The target is a bacterial adenine-specific, site-specific DNA methyltransferase.

Target sequence: MHALSYLSAKGRAAIVSFPGIFYRGGAEQKIRQYLVDNNFVETVIALAPNLFFGTSIAVNILVLSKHKADTQTQFIDASGLFKSATNNNILEDEHIEQILKLFVDKEDVPHLAKSVSNDEIANDENNYNLSVSSYVEPEDTRELIDIDQLNEDIRKTVANIDRLRAEIDKIVAEIEA

Starting minibinder: NDEENRPRVGRLWFRLVKIIQDNIELGIDEEDGDSAIVIIDEDGKIAKAEIALKHGIIPVDLN

The predicted pose of the binder on its target:
Amino acid sequence: MHALSYLSAKGRAAIVSFPGIFYRGGAEQKIRQYLVDNNFVETVIALAPNLFFGTSIAVNILVLSKHKADTQTQFIDASGLFKSATNNNILEDEHIEQILKLFVDKEDVPHLAKSVSNDEIANDENNYNLSVSSYVEPEDTRELIDIDQLNEDIRKTVANIDRLRAEIDKIVAEIEA
Amino acid sequence: NDEENRPRVGRLWFRLVKIIQDNIELGIDEEDGDSAIVIIDEDGKIAKAEIALKHGIIPVDLN
């Protein structure tokens, strides 16, 4: 709510926050209802997990505007746009430019971007849910549930195993010499 | 005007994300309800940029 007090009639606010505020009930849902019913939600962007030190949980950007020409909310799934680094995932300039292109163009892109009417967001099925995953369908993942996260975990584990194997091989070679 | 400012406004948001990512001492935490905000006024200028932690609010310089 503090963002609305600063938001001028033509201004825009962007809030970086954790996913819970986008789907949890109670007081948070009432805030989302206020935002959607007043047509203040411009865009929700889901970012990659593990971007910030100290937490593996993905963050989202909530973009608010008081001067929307339409009554639709744009959803962008950018959770796959990152580079894996040793301790966390990194957003490189090319990922940021791709997200910005989706944001600026506002065209639907399968599995990446979709505009949804405020009436659909407010309906009984969605109940003011603003989670990107509720509106932007991932590619068919029934066999691949959370594959990117699993693959990243596997890669980290395999790299550690390879390193440890090399260390063990060195120790064995020293003993046998 | 709003359309002209749209890419520049978006880059400011991601500059804030990168500052949080690069600054280990900020350590935002879901359990604390931490967040960060950028507000851009009608002229495309930064009206507010800050990181809200449970211990206090840290203003951020995005210029």

All structures and binding effects described here are computed predictions; none has been measured.

## Design 1: R6D

The binder's R6, in its first helix, forms a salt bridge with target E42, hydrogen bonds to the F103 backbone and touches V104. With aspartate there, predicted affinity decreases, so the start remains the incumbent. The variant cannot be placed reliably on the target, but a short acid would plausibly lose these bonds and repel target E42.

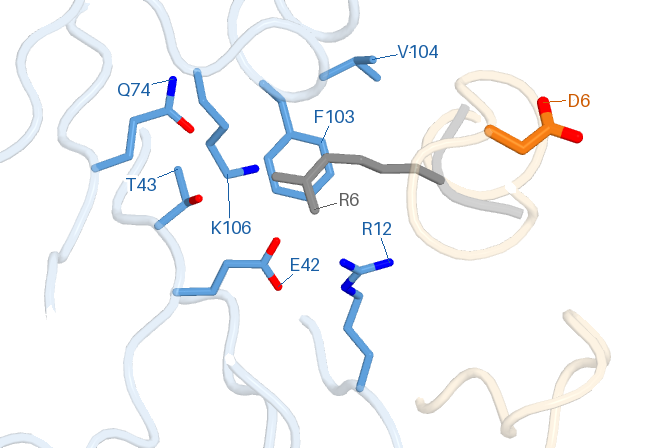
R6D near target R12, E42 and F103, with the old side chain gray, the new one orange and target residues blue. Throughout, dashed lines are the polar contacts of just the one model drawn; the text follows the consensus of the predictions, so the two can differ.

## Design 2: G10L

G10, a helical turn further along, only grazes target L100. Leucine is predicted to improve binding, and this design becomes the incumbent. The new side chain nestles against target I45, I61, L100 and F103, probably filling a hydrophobic hollow that glycine leaves empty.

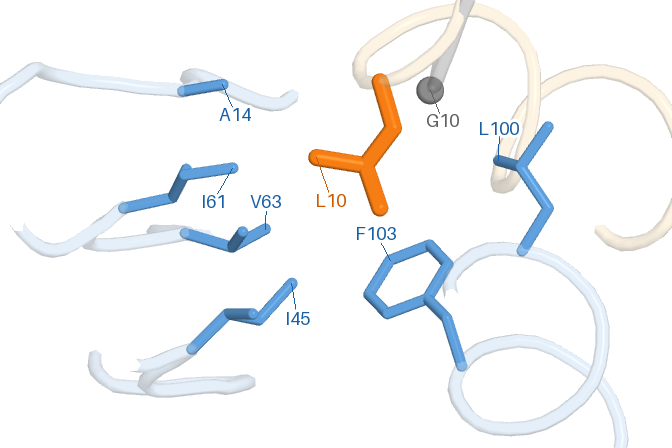
G10L among target I45, I61, L100 and F103.

## Design 3: D34I/I40M

The binder's loop residue D34 brushes target F18, while I40, in the first strand, meets target R12 through both backbone pairing and packing. The pair underperforms the incumbent in silico. I34 reaches target F52, but binder F52 contact from I28 disappears, and M40 keeps only the backbone bond. Either replacement could be responsible.

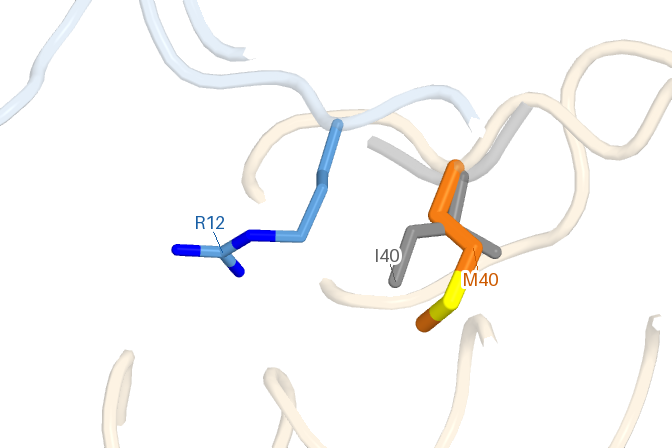
I40M beside target R12.

## Design 4: W13A

In the incumbent's helix, W13 lies against target A14, V16, L47 and I61. Predicted affinity increases sharply with alanine, which is carried forward. Binder A13 touches only target I61, but its neighbors F14, V17 and Q21 gain contacts with target L47, V16 and F52, respectively. Tryptophan may be too bulky beside the binder's L10, keeping the helix from settling.

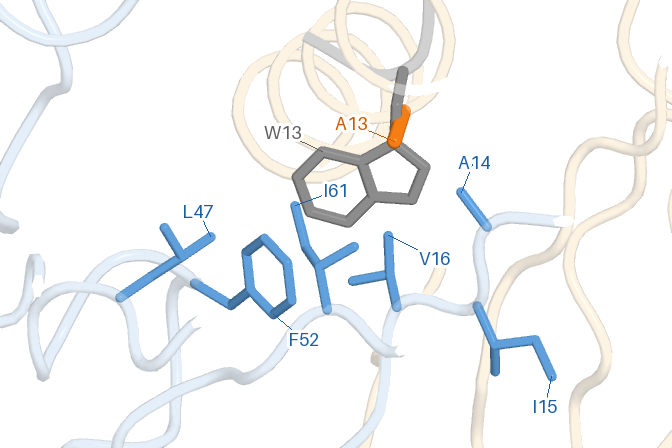
W13A facing target A14, V16, L47 and I61.

## Design 5: I39Y

From the binder's strand, I39 contacts target A3, Y6, L7 and A13. Tyrosine leaves predicted affinity about the same and is not kept. It retains these partners except L7, so the larger ring seems tolerated without adding anything useful.

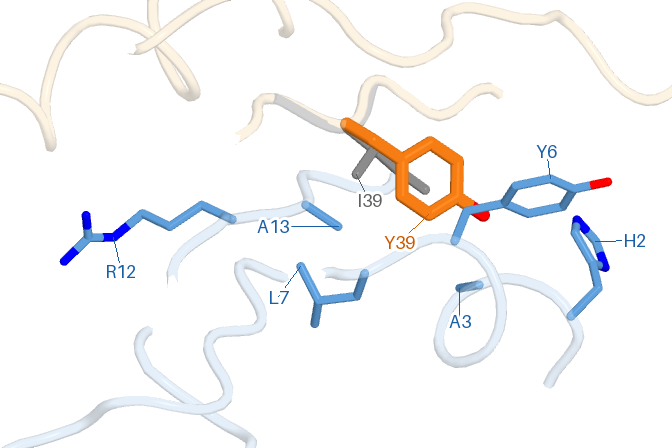
I39Y with target A3, Y6, L7 and A13.

## Design 6: A36E

A36, on the same strand, pairs its backbone with that of target V16. Glutamate is predicted to destabilize the complex severely. E36 touches target I15, but the backbone bond is gone, and binder A13 loses target I61. A long, charged side chain in these largely nonpolar surroundings probably pries the strands apart.

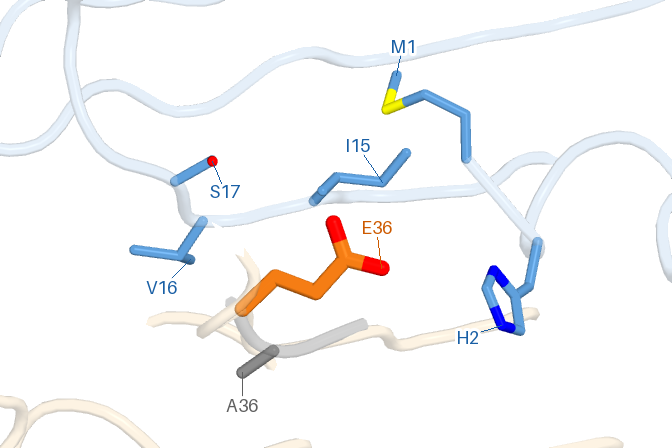
A36E near target I15, V16 and S17.

## Design 7: R6K

Here the binder's R6 bonds to target E42, Q74 and the F103 backbone. Lysine performs on a par with it in silico, so arginine stays. K6 gives up the Q74 bond but preserves the salt bridge and the backbone bond. Taken with R6D, this suggests that a long, positive side chain is what matters, despite target R12 and K106 nearby.

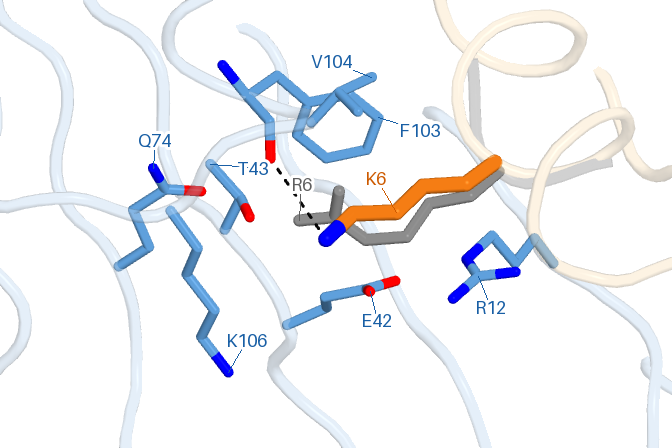
R6K with target E42, Q74 and F103.

## Design 8: V38W

V38 sits mid-strand, its backbone hydrogen bonded to target A14. The tryptophan design underperforms the incumbent in silico by a wide margin. W38 lies against target H2, A3, Y6 and I15, and binder I37 and I39 take over the backbone pairing with target V16 and A14. The strand apparently slips out of register to accommodate the ring.

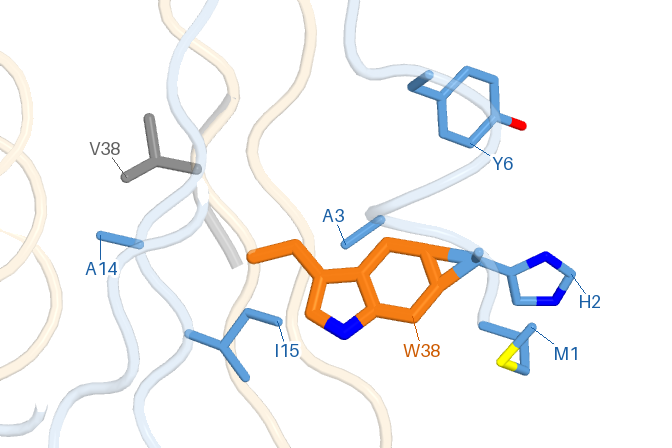
V38W among target H2, A3, Y6, A14 and I15.

## Design 9: V17F

The helix residue V17 rests on target V16 and F52. Phenylalanine is predicted to impair binding. It reaches target L51 and L91 and keeps F52, but leaves V16, while binder A13 loses target I61. As at position 13, extra bulk may prop the helix away from the surface.

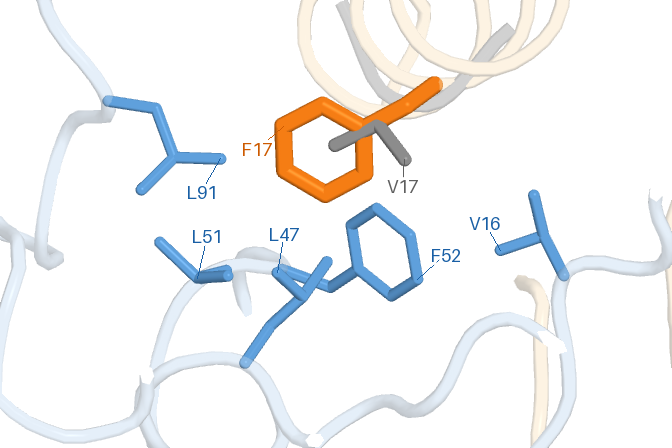
V17F near target V16, L51, F52 and L91.

## Design 10: P7I/K18T

Both positions are in the binder's helix: P7 touches target V104, and K18 has no consistent partner in the incumbent. Together the replacements are predicted to stabilize the complex, and both are kept. I7 still touches V104, T18 remains unengaged, and binder D2 gains a backbone hydrogen bond to target R12. Removing proline may help the helix, but the contacts explain little and neither replacement is tested alone.

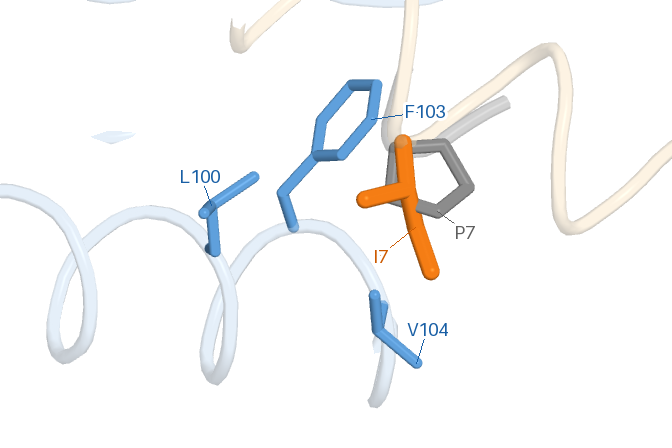
P7I beside target L100, F103 and V104.

## Design 11: I28F

In the loop after the helix, I28 leans on target F18 and F52. Phenylalanine outperforms it in silico, giving a new incumbent. The partners are unchanged, so the benefit probably comes from a ring fitting these aromatic side chains better than a branched aliphatic group does.

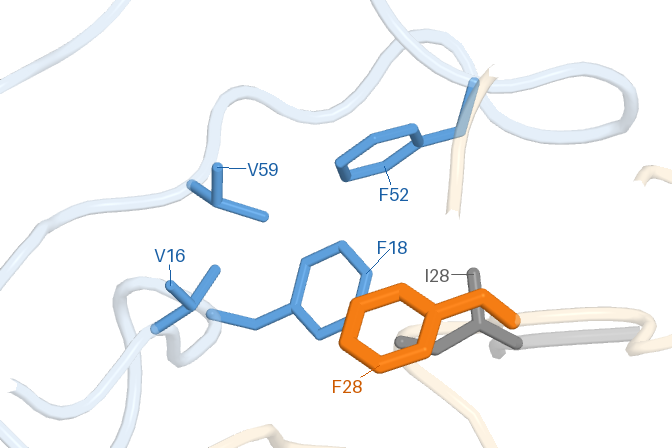
I28F with target F18 and F52.

## Design 12: I24V

I24, earlier in that loop, contacts target F53. Predicted affinity holds roughly steady with valine, and the incumbent stands. V24 still reaches F53, suggesting that isoleucine's extra carbon contributes little.

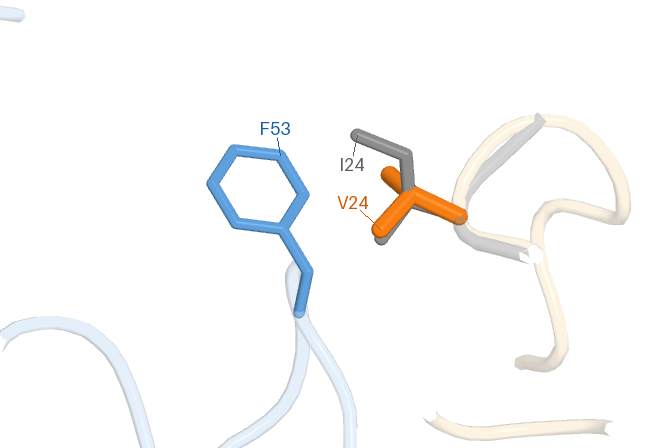
I24V against target F53.

## Design 13: V9L

The helix residue V9 touches target R12 and A13. Leucine makes no appreciable difference to predicted binding and is not adopted. It extends to target A14 as well, but the added contact apparently buys little.

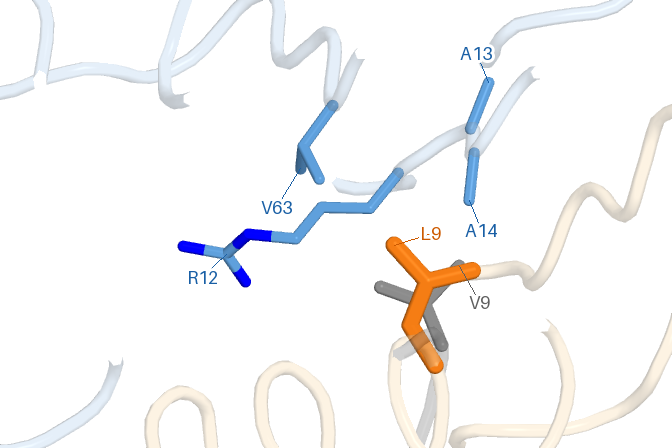
V9L alongside target R12, A13 and A14.

## Design 14: S35L

At the start of the binder's strand, S35 has only glancing contact with target V16 and S17. Predicted affinity decreases with leucine, even though L35 pairs with the target's V16 backbone and touches S17, F18, F52 and V59. Binder E30 meanwhile loses target F18 and I57, so leucine may be displacing a more useful loop arrangement.

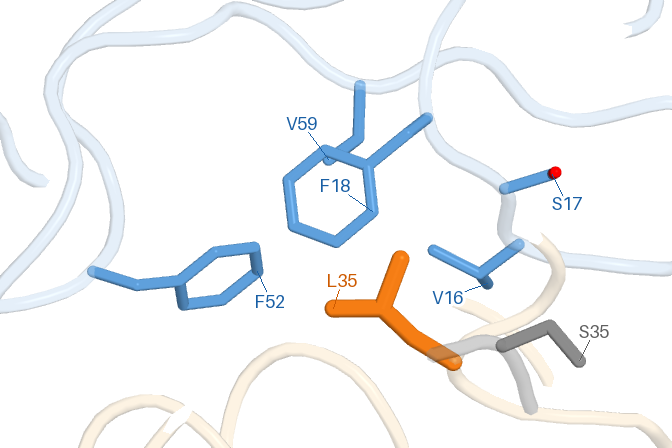
S35L among target V16, S17, F18, F52 and V59.

## Design 15: E30L/S35L

The incumbent's loop residue E30 lies on target F18 and I57, while its S35 skims target V16 and S17. Leucine at both positions is predicted to impair binding greatly. L35 again settles against the target, but L30 hardly engages, and binder F28 loses target F18 and F52. Since S35L alone costs less, E30L seems to add damage in this setting, perhaps by rearranging the loop.

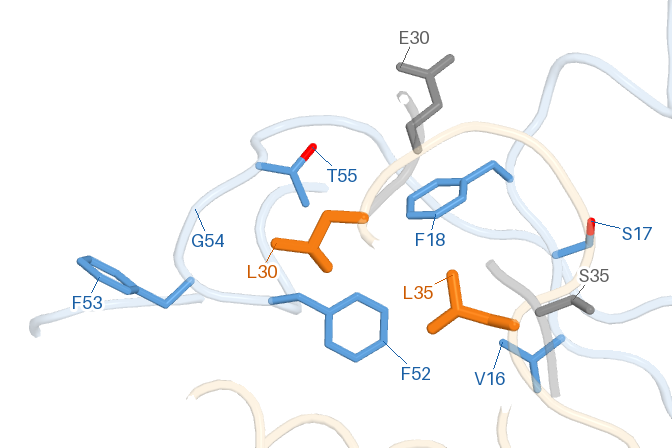
E30L/S35L near target V16, F18, F52 and T55.

## Design 16: E30D

This replacement shortens the binder's E30, which contacts target F18 and I57, while keeping its charge. The design roughly ties the incumbent in silico, and glutamate stays. D30 holds the same contacts, so exact length appears unimportant here.

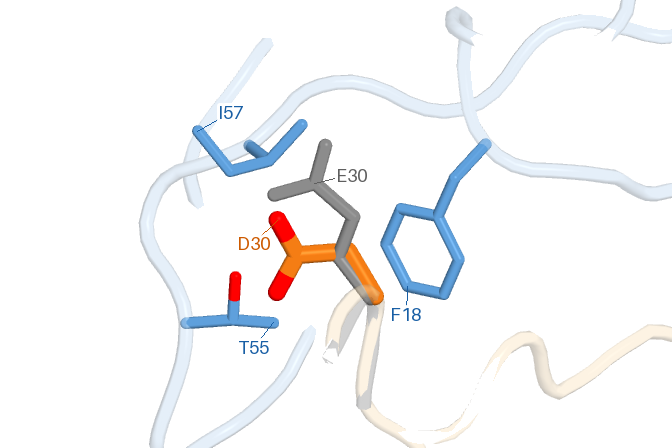
E30D beside target F18 and I57.

## Design 17: D34S

D34, in the binder's loop, sits at the fringe of target F18. With serine, predicted affinity is essentially unchanged, and the incumbent is retained. S34 is just as peripheral, which suggests the charge is dispensable.

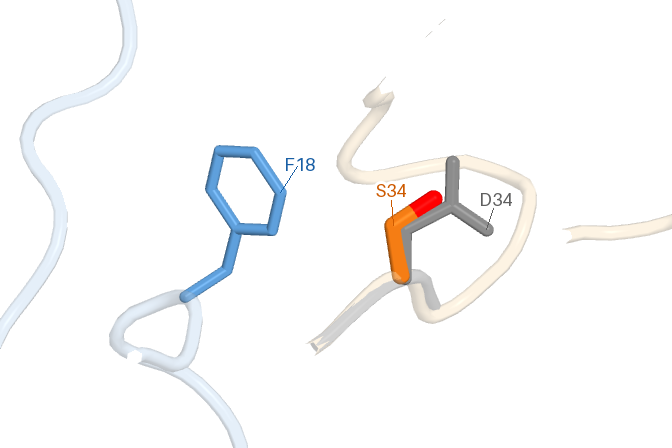
D34S near target F18.

## Design 18: I20F/V38M

The helix residue I20 touches target F52, and the strand residue V38 pairs with target A14. This combination is predicted to destabilize the complex strongly. Both contacts survive, but binder A13 loses target I61. Crowding by the larger side chains is plausible, though the loss cannot be assigned to either one.

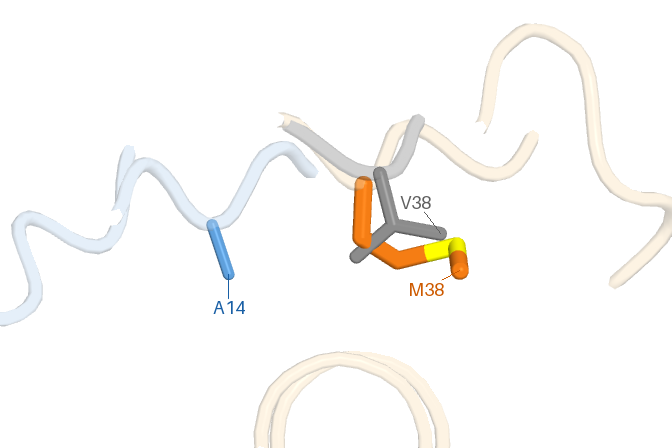
V38M beside target A14, with the old binder laid onto the new pose.

## The resulting binder

The best overall is design 11, which carries P7I/G10L/W13A/K18T/I28F and far outperforms the start in silico.

Final sequence: NDEENRIRVLRLAFRLVTIIQDNIELGFDEEDGDSAIVIIDEDGKIAKAEIALKHGIIPVDLN

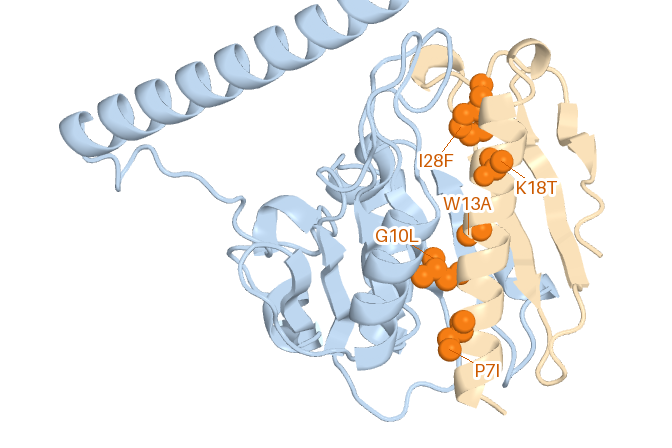
The final complex, with the target pale blue, the binder pale orange and side chains that differ from the start as orange spheres.

The predictions favor a helix whose hydrophobic face is carefully sized: leucine at 10 for the target's I45/I61/L100/F103 patch, a small residue at 13, and valine over phenylalanine at 17. Binder F14, never varied, sits in the middle of this face. Around it, position 6 prefers arginine or lysine for target E42, while binder D2, R11 and Q21 supply further modelled polar contacts.

In the loop, they favor an aromatic ring at 28 against target F18 and F52, an aliphatic residue at 24 and either acid at 30. The strand does best with positions 36, 38 and 40 paired to the backbones of target V16, A14 and R12, and with compact side chains at 35, 36 and 38.

The predicted liabilities are an acid at 6 or 36, large rings at 13, 17 or 38, and leucine at 35, especially alongside leucine at 30. New contacts appear to help only when the helix stays seated, the loop keeps its grip and the strand remains in register.